Client: How does a nanobody grip a patch where positive charges sit beside greasy side chains and stretches of backbone? That is the problem posed by this site on an EthD domain-containing protein from an unclassified Arthrobacter.

The target sequence is: MPTSIYFVQTNAVGGEDEEFNHWYDNVHLPEILQIPGFVAAQRFEFDAEATTAPAPDYRYVAVYEVEGSGAEAAAALRRAIPLLQMSETLDASRSLVLYKAITDRIVAP

The starting nanobody is: EVQLQESGGGLVQAGGSLRLSCAASGRTSSLDYMGWFRQAPGKEREFVAEIILNSGDTYYADSVKGRFTISRDNAKNTVYLQMNSLKPEDTAVYYCAAWGIYRTFSLYWGQGTQVTVSS

Consultant: The site includes a helical stretch with Arg78, Arg79, Ile81, Pro82 and Leu83, a loop with Met86, Leu90, Ala92, Ser93 and Arg94, and a strand with Leu96. Numbering is sequential along each chain, with no antibody scheme, and every mutation is in the binder. All structures, and all verdicts on whether binding rises, falls or holds, are computed rather than measured.

Client: The binder's Glu50, in CDR2, lies against the target's Arg78 and Arg79 and forms salt bridges with both. Evaluate E50W: is the predicted binder better, worse or equivalent?

Consultant: Much worse, and the model cannot place it reliably on the target. Tryptophan removes the negative charge and adds bulk, and either could unsettle the arginines.

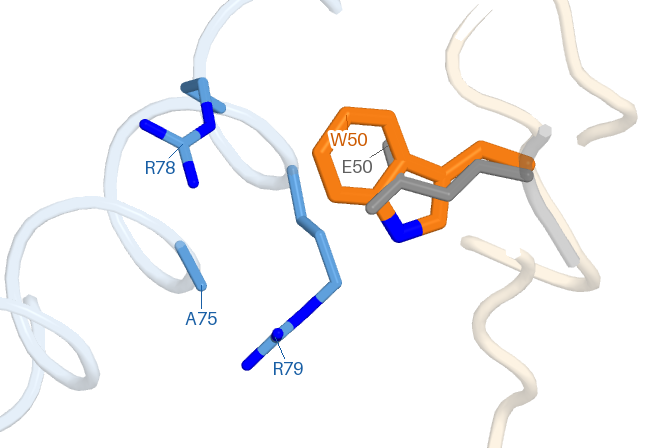
E50W near the target's Arg78 and Arg79, with the old side chain gray, the new one orange and target residues blue. Here and below, any dashes link polar atoms that lie close in one sampled model; the text follows the consensus of the predictions, so the two can differ.

Client: Tyr59, also in CDR2, rests against the target's Arg79. Tell me plainly whether Y59R is expected to help or harm binding.

Consultant: It harms predicted binding badly, again leaving no trustworthy docking arrangement. An added positive charge probably repels the target's arginines. The starting design remains the current lead.

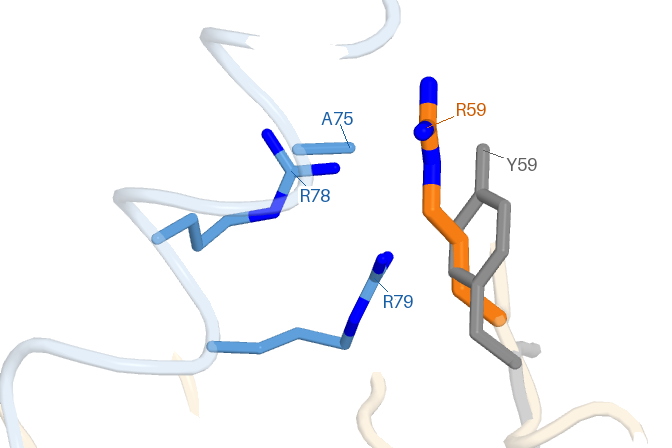
Y59R with the target's Ala75, Arg78 and Arg79.

Client: In CDR3, Phe105 touches the target's Ile81, Met86 and Arg94 and makes a backbone hydrogen bond with Ala92. Is the F105Y variant predicted to bind more tightly than the current lead?

Consultant: Yes, far more tightly, so it becomes the current lead. Tyrosine keeps those contacts and reaches the target's Leu90. Elsewhere, the binder's Tyr59 meets Arg78, and its Tyr102 gains a backbone hydrogen bond with Leu96. The hydroxyl seems to extend the ring's fit and help seat the loop.

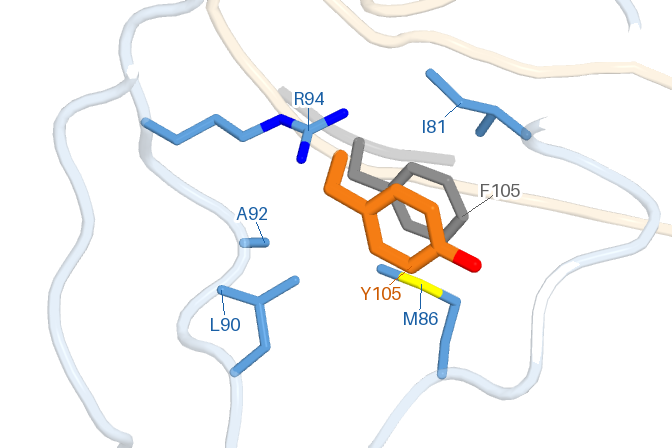
F105Y among the target's Ile81, Met86, Leu90, Ala92 and Arg94.

Client: That Tyr102 also leans on the target's Leu96, while Leu107, further along CDR3, touches Pro82. Could you help me understand how Y102S/L107F affects recognition?

Consultant: Predicted recognition suffers greatly, and no convincing complex emerges. Losing the ring at 102 or crowding position 107 could be responsible, but this variant cannot separate the two.

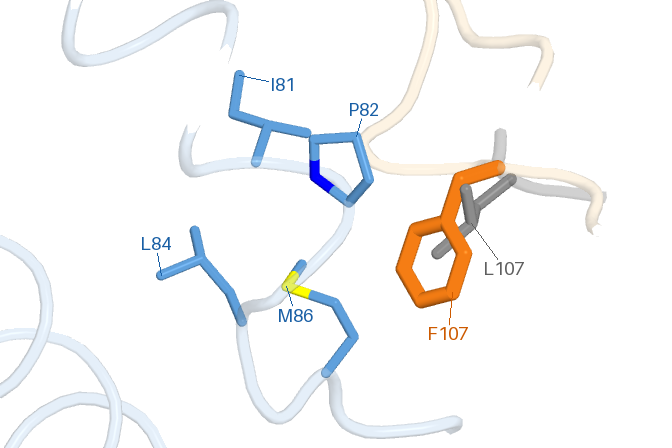
L107F, one mutation of the pair, near the target's Ile81, Pro82 and Met86.

Client: The binder's Tyr59 now contacts Arg78 and Arg79, and its Thr104, in CDR3, touches the target's Ala92. Up, down or flat: predicted binding after Y59D/T104V?

Consultant: Up, and both mutations join the current lead. Asp59 forms salt bridges with both arginines, although the binder's Glu50 gives up its bridge to Arg79. Val104 still touches Ala92. Charge pairing is a plausible explanation that also fits Y59R, but neither mutation can take the credit alone.

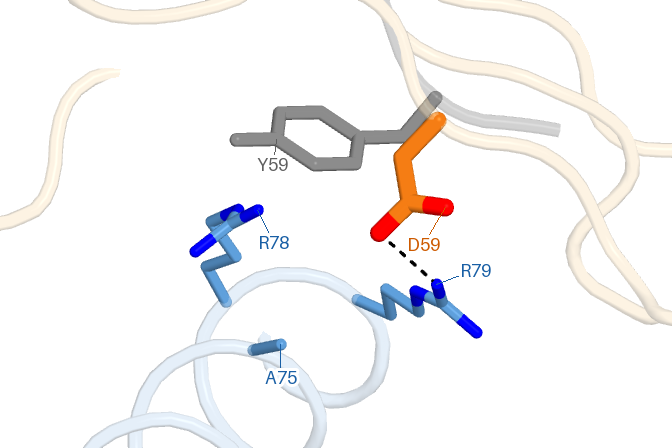
Y59D beside the target's Ala75, Arg78 and Arg79.

Client: Tyr105 sits among the target's Ile81, Met86, Leu90 and Arg94, with its backbone bonded to Ala92. Does Y105E leave affinity intact?

Consultant: No, predicted affinity drops sharply. Glutamate only grazes Ala92. The binder's Trp99 picks up Ile81 and its Val104 picks up Met86, but Ile101 leaves Arg78, and the backbone bonds from Tyr102 to Leu96 and from Arg103 to Arg94 disappear. This largely greasy spot probably accommodates a charge poorly.

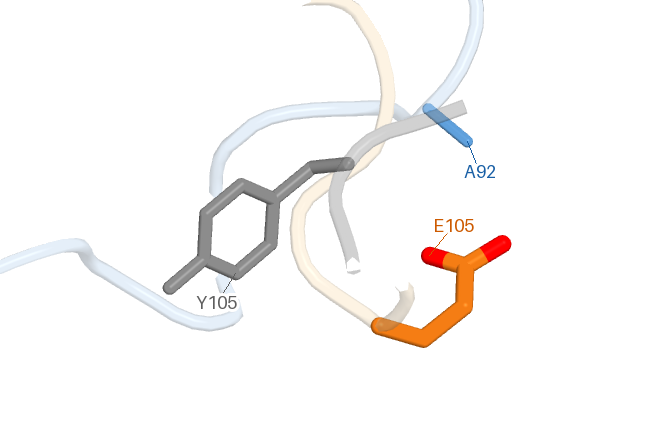
Y105E near the target's Ala92, with the old binder laid onto the new pose.

Client: Leu107 lies against the target's Pro82. Evaluate L107P: better binder, worse or equivalent?

Consultant: A much worse binder, by prediction. Proline still touches Pro82, and the binder's Trp99 gains Ile81, but Ile101 loses Arg78 and the backbone bonds to Arg94 and Leu96 from positions 103 and 102 break. Proline's restricted backbone probably reshapes CDR3, with costs well beyond its own contact.

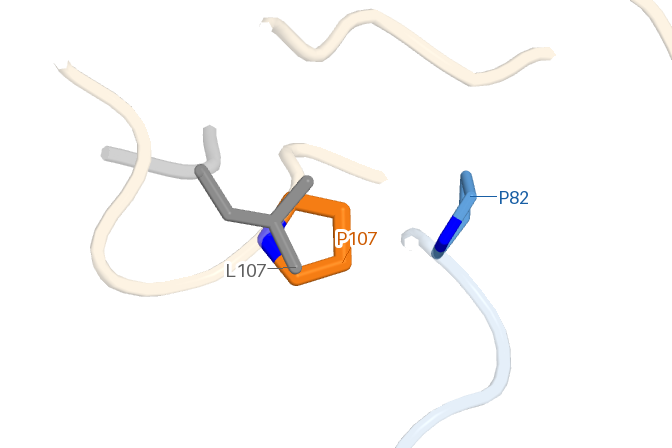
L107P beside the target's Pro82.

Client: Back to Tyr105, with its ring against the target's Ile81, Met86, Leu90 and Arg94. Plainly, does Y105S help or harm?

Consultant: It does great harm to modelled binding. Serine keeps the backbone bond to Ala92 and touches Ala92 and Arg94, but loses Ile81, Met86 and Leu90. The binder's Ile101 also leaves Arg78. A hydroxyl without the ring apparently cannot fill the space.

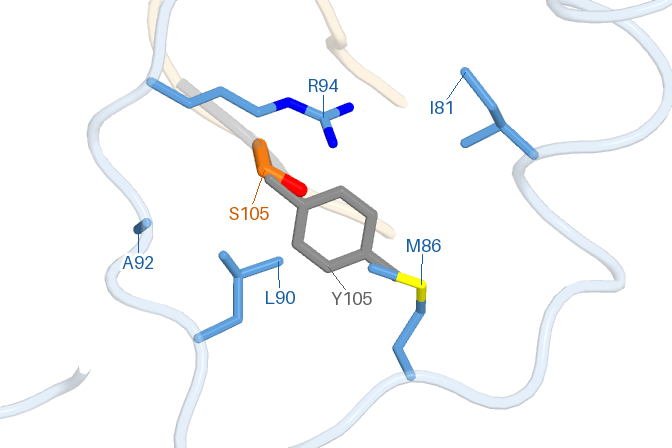
Y105S among the target's Ile81, Met86, Leu90, Ala92 and Arg94.

Client: Arg103, in CDR3, makes a backbone-to-backbone hydrogen bond with the target's Arg94. Does the R103S variant bind more tightly than the current lead?

Consultant: No, it is predicted to bind less tightly. Serine keeps that same bond, so the contacts do not explain the loss.

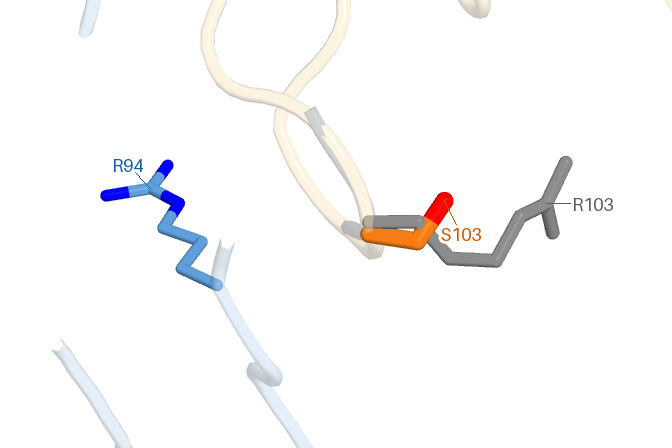
R103S beside the target's Arg94.

Client: Tyr102 meets the target's Leu96 through both close contact and a backbone hydrogen bond. I wonder what Y102D does to recognition.

Consultant: Recognition suffers in the prediction. Aspartate merely brushes Leu96, the bond is gone, and the binder's Tyr105 loses Leu90. A short, charged side chain is probably a poor partner for leucine.

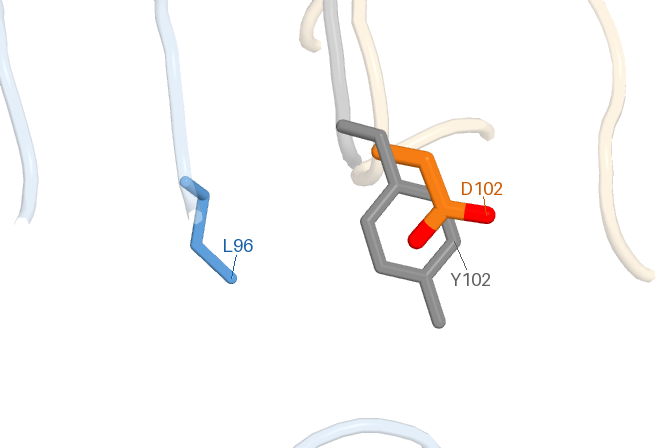
Y102D beside the target's Leu96.

Client: Tyr105 touches the target's Ile81, Met86, Leu90 and Arg94 and bonds to Ala92. In the current lead, is binding up, down or flat after Y105F?

Consultant: Down, as computed. Phenylalanine retains everything except Leu90. This reversal supports the idea that the ring does much of the work and the hydroxyl adds useful reach.

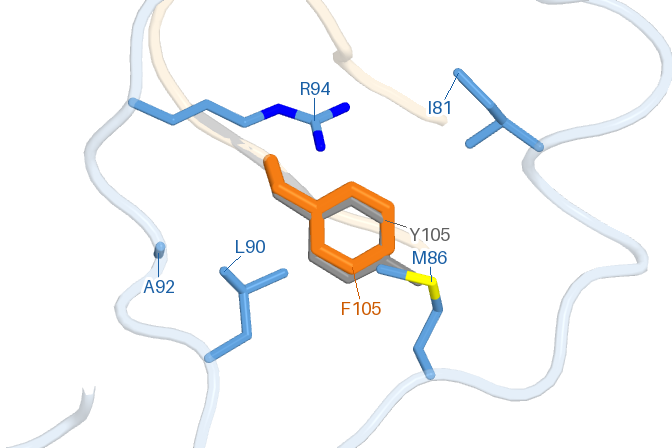
Y105F among the target's Ile81, Met86, Leu90, Ala92 and Arg94.

Client: The binder's Glu50 touches Arg78 and forms a salt bridge with it. Ile101, in CDR3, contacts the target's Arg78 and Ile81, and its backbone bonds to Arg94. Does E50D/I101L leave affinity intact?

Consultant: Yes, predicted affinity is about the same, and the current lead stays as it is. Asp50 keeps the salt bridge, while Leu101 keeps the old contacts and adds Leu96. The binder's Ile52 gains Arg78, and its Trp99 gains Ile81. Preserving charge and greasiness seems sufficient, though the two effects could be cancelling.

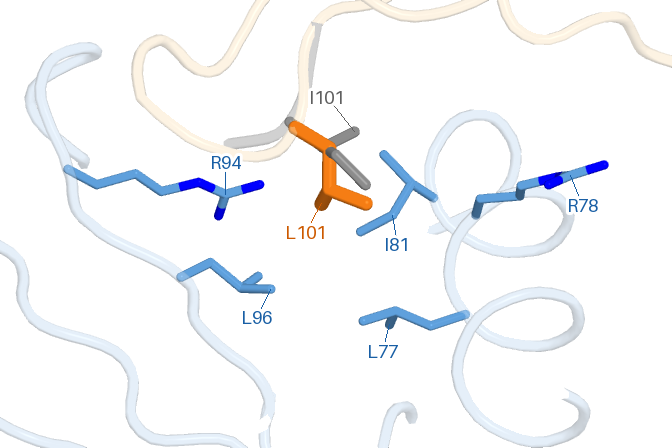
I101L among the target's Leu77, Arg78, Ile81, Arg94 and Leu96.

Client: Consider Tyr102 again, resting on the target's Leu96 and bonded to its backbone. Evaluate Y102K: better, worse or equivalent?

Consultant: Far worse in the model. Lysine finds no lasting contact with the target. The binder's Trp99 gains Ile81, but Ile101 loses Arg78 and Tyr105 loses Leu90. Since both charges fare poorly here, the missing ring is the likely common cause.

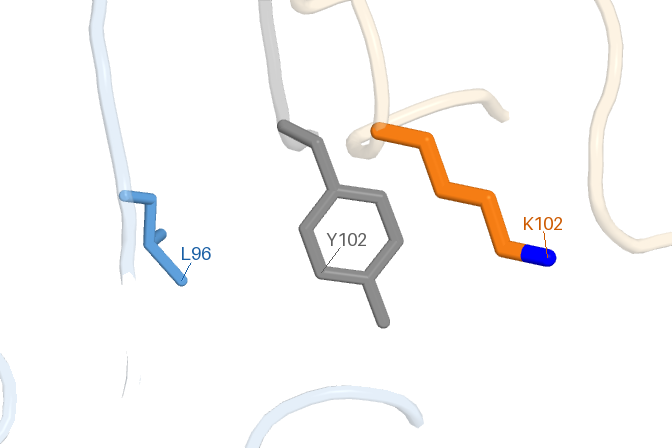
Y102K near the target's Leu96.

Client: Tyr105 spans the target's Ile81, Met86, Leu90 and Arg94, with that backbone bond to Ala92. Tell me whether Y105G helps or harms.

Consultant: It harms predicted binding severely. Glycine holds no stable contact, even through its backbone. The binder's Tyr102 comes away from Leu96 and Ile101 from Arg78, although Trp99 gains Ile81. The ring appears to anchor the surrounding loop.

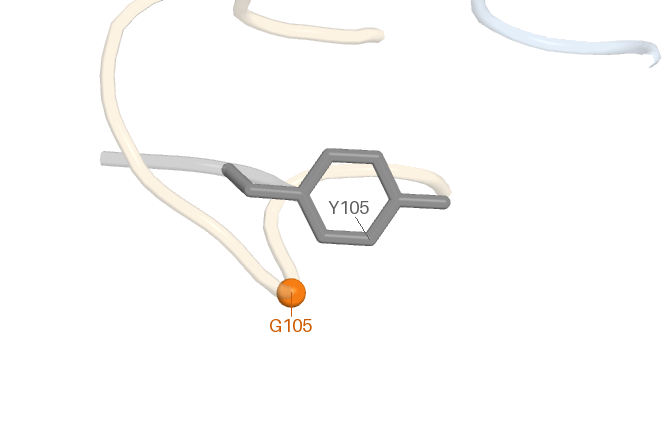
Y105G, with the old binder laid onto the new pose and no target residue close enough to draw.

Client: In CDR1, Tyr33 lies against the target's Arg78. Does the Y33F variant bind more tightly than the current lead?

Consultant: Yes, it is predicted to bind more tightly, and it becomes the current lead. Phenylalanine touches the same arginine, so the contacts leave the gain unexplained. Perhaps the hydroxyl was shielded from water without a good partner.

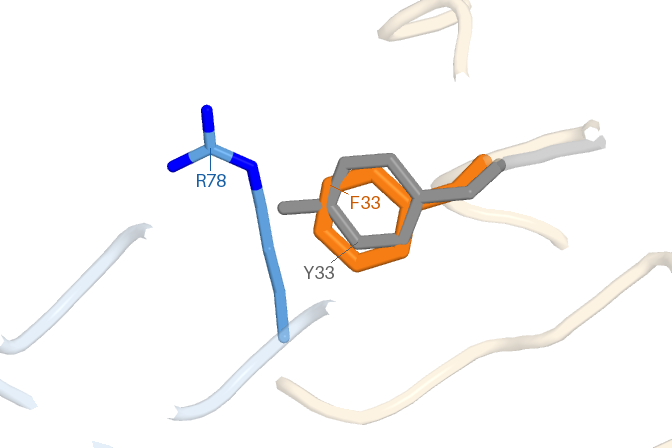
Y33F beside the target's Arg78.

Client: The binder's Val104 makes only glancing contact with the target's Ala92. Help me understand the effect of V104G on recognition.

Consultant: Modelled recognition suffers greatly. Glycine skims Ala92, Ser93 and Arg94, while the binder's Asp59 loses its salt bridge to Arg78, and Ile101 loses both Arg78 and its bond to Arg94. Valine and the original threonine both branch near the backbone, which may steady a loop that glycine leaves too flexible.

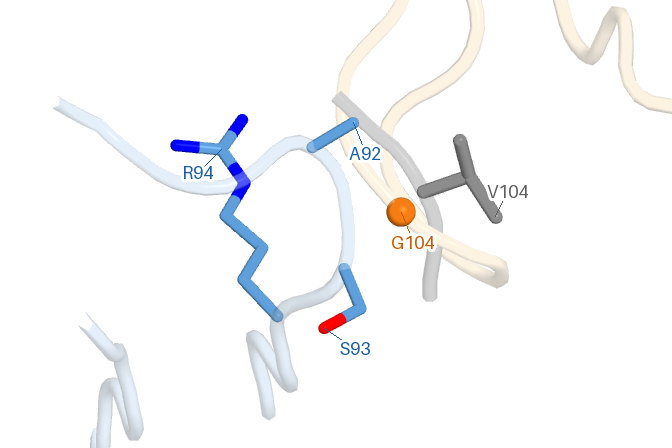
V104G near the target's Ala92, Ser93 and Arg94.

Client: Glu50 still lies against the target's Arg78 in a salt bridge. Up, down or flat after E50R?

Consultant: Predicted binding is far down. Arg50 puts a positive charge close to Arg78, and the binder's Ile101 loses contact with that residue. Repulsion probably replaces attraction, and of the residues tried at 50, only the acids hold up.

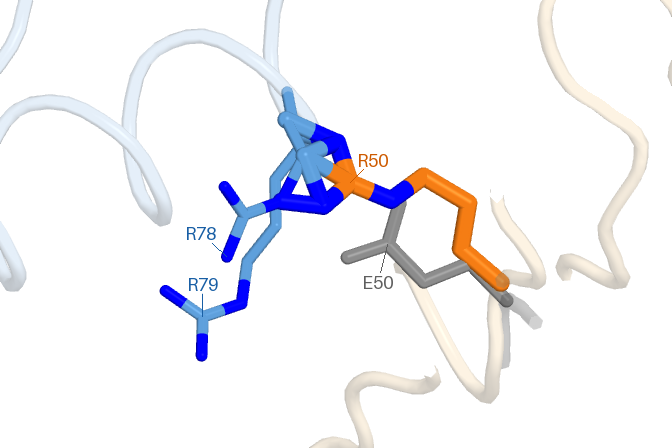
E50R facing the target's Arg78 and Arg79.

Client: Which design comes out best overall?

Consultant: The one carrying Y33F/Y59D/T104V/F105Y. It is predicted to bind far better than the start, with a confidently modelled interface.

Its sequence is: EVQLQESGGGLVQAGGSLRLSCAASGRTSSLDFMGWFRQAPGKEREFVAEIILNSGDTDYADSVKGRFTISRDNAKNTVYLQMNSLKPEDTAVYYCAAWGIYRVYSLYWGQGTQVTVSS

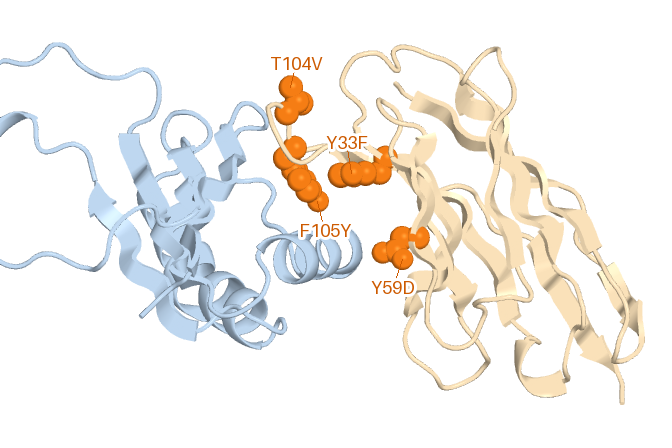
The final complex, with the target pale blue, the binder pale orange and side chains that differ from the start as orange spheres.

Client: So what does this target want from a binder?

Consultant: The predictions favor acids facing the target's Arg78 and Arg79: glutamate or possibly aspartate at binder position 50, and aspartate at 59, though that arrives only alongside Val104. Against Arg78, position 33 does better with phenylalanine than tyrosine.

In CDR3, they favor tyrosine at 105, reaching the target's Ile81, Met86 and Leu90, and tyrosine at 102 against Leu96. They also favor a greasy side chain at 101, arginine over serine at 103 and a branched residue at 104, in a loop whose backbone bonds to Ala92, Arg94 and Leu96. The binder's Trp99 and Leu107 cover Pro82, while its framework residues Phe37, Arg45, Phe47 and Trp109 meet the helix. Of these, only 107 is varied.

The predictions argue against arginine at 50 or 59, tryptophan at 50, charged residues at 102, small or acidic residues at 105, and glycine at 104 or proline at 107, which both seem to disturb the loop.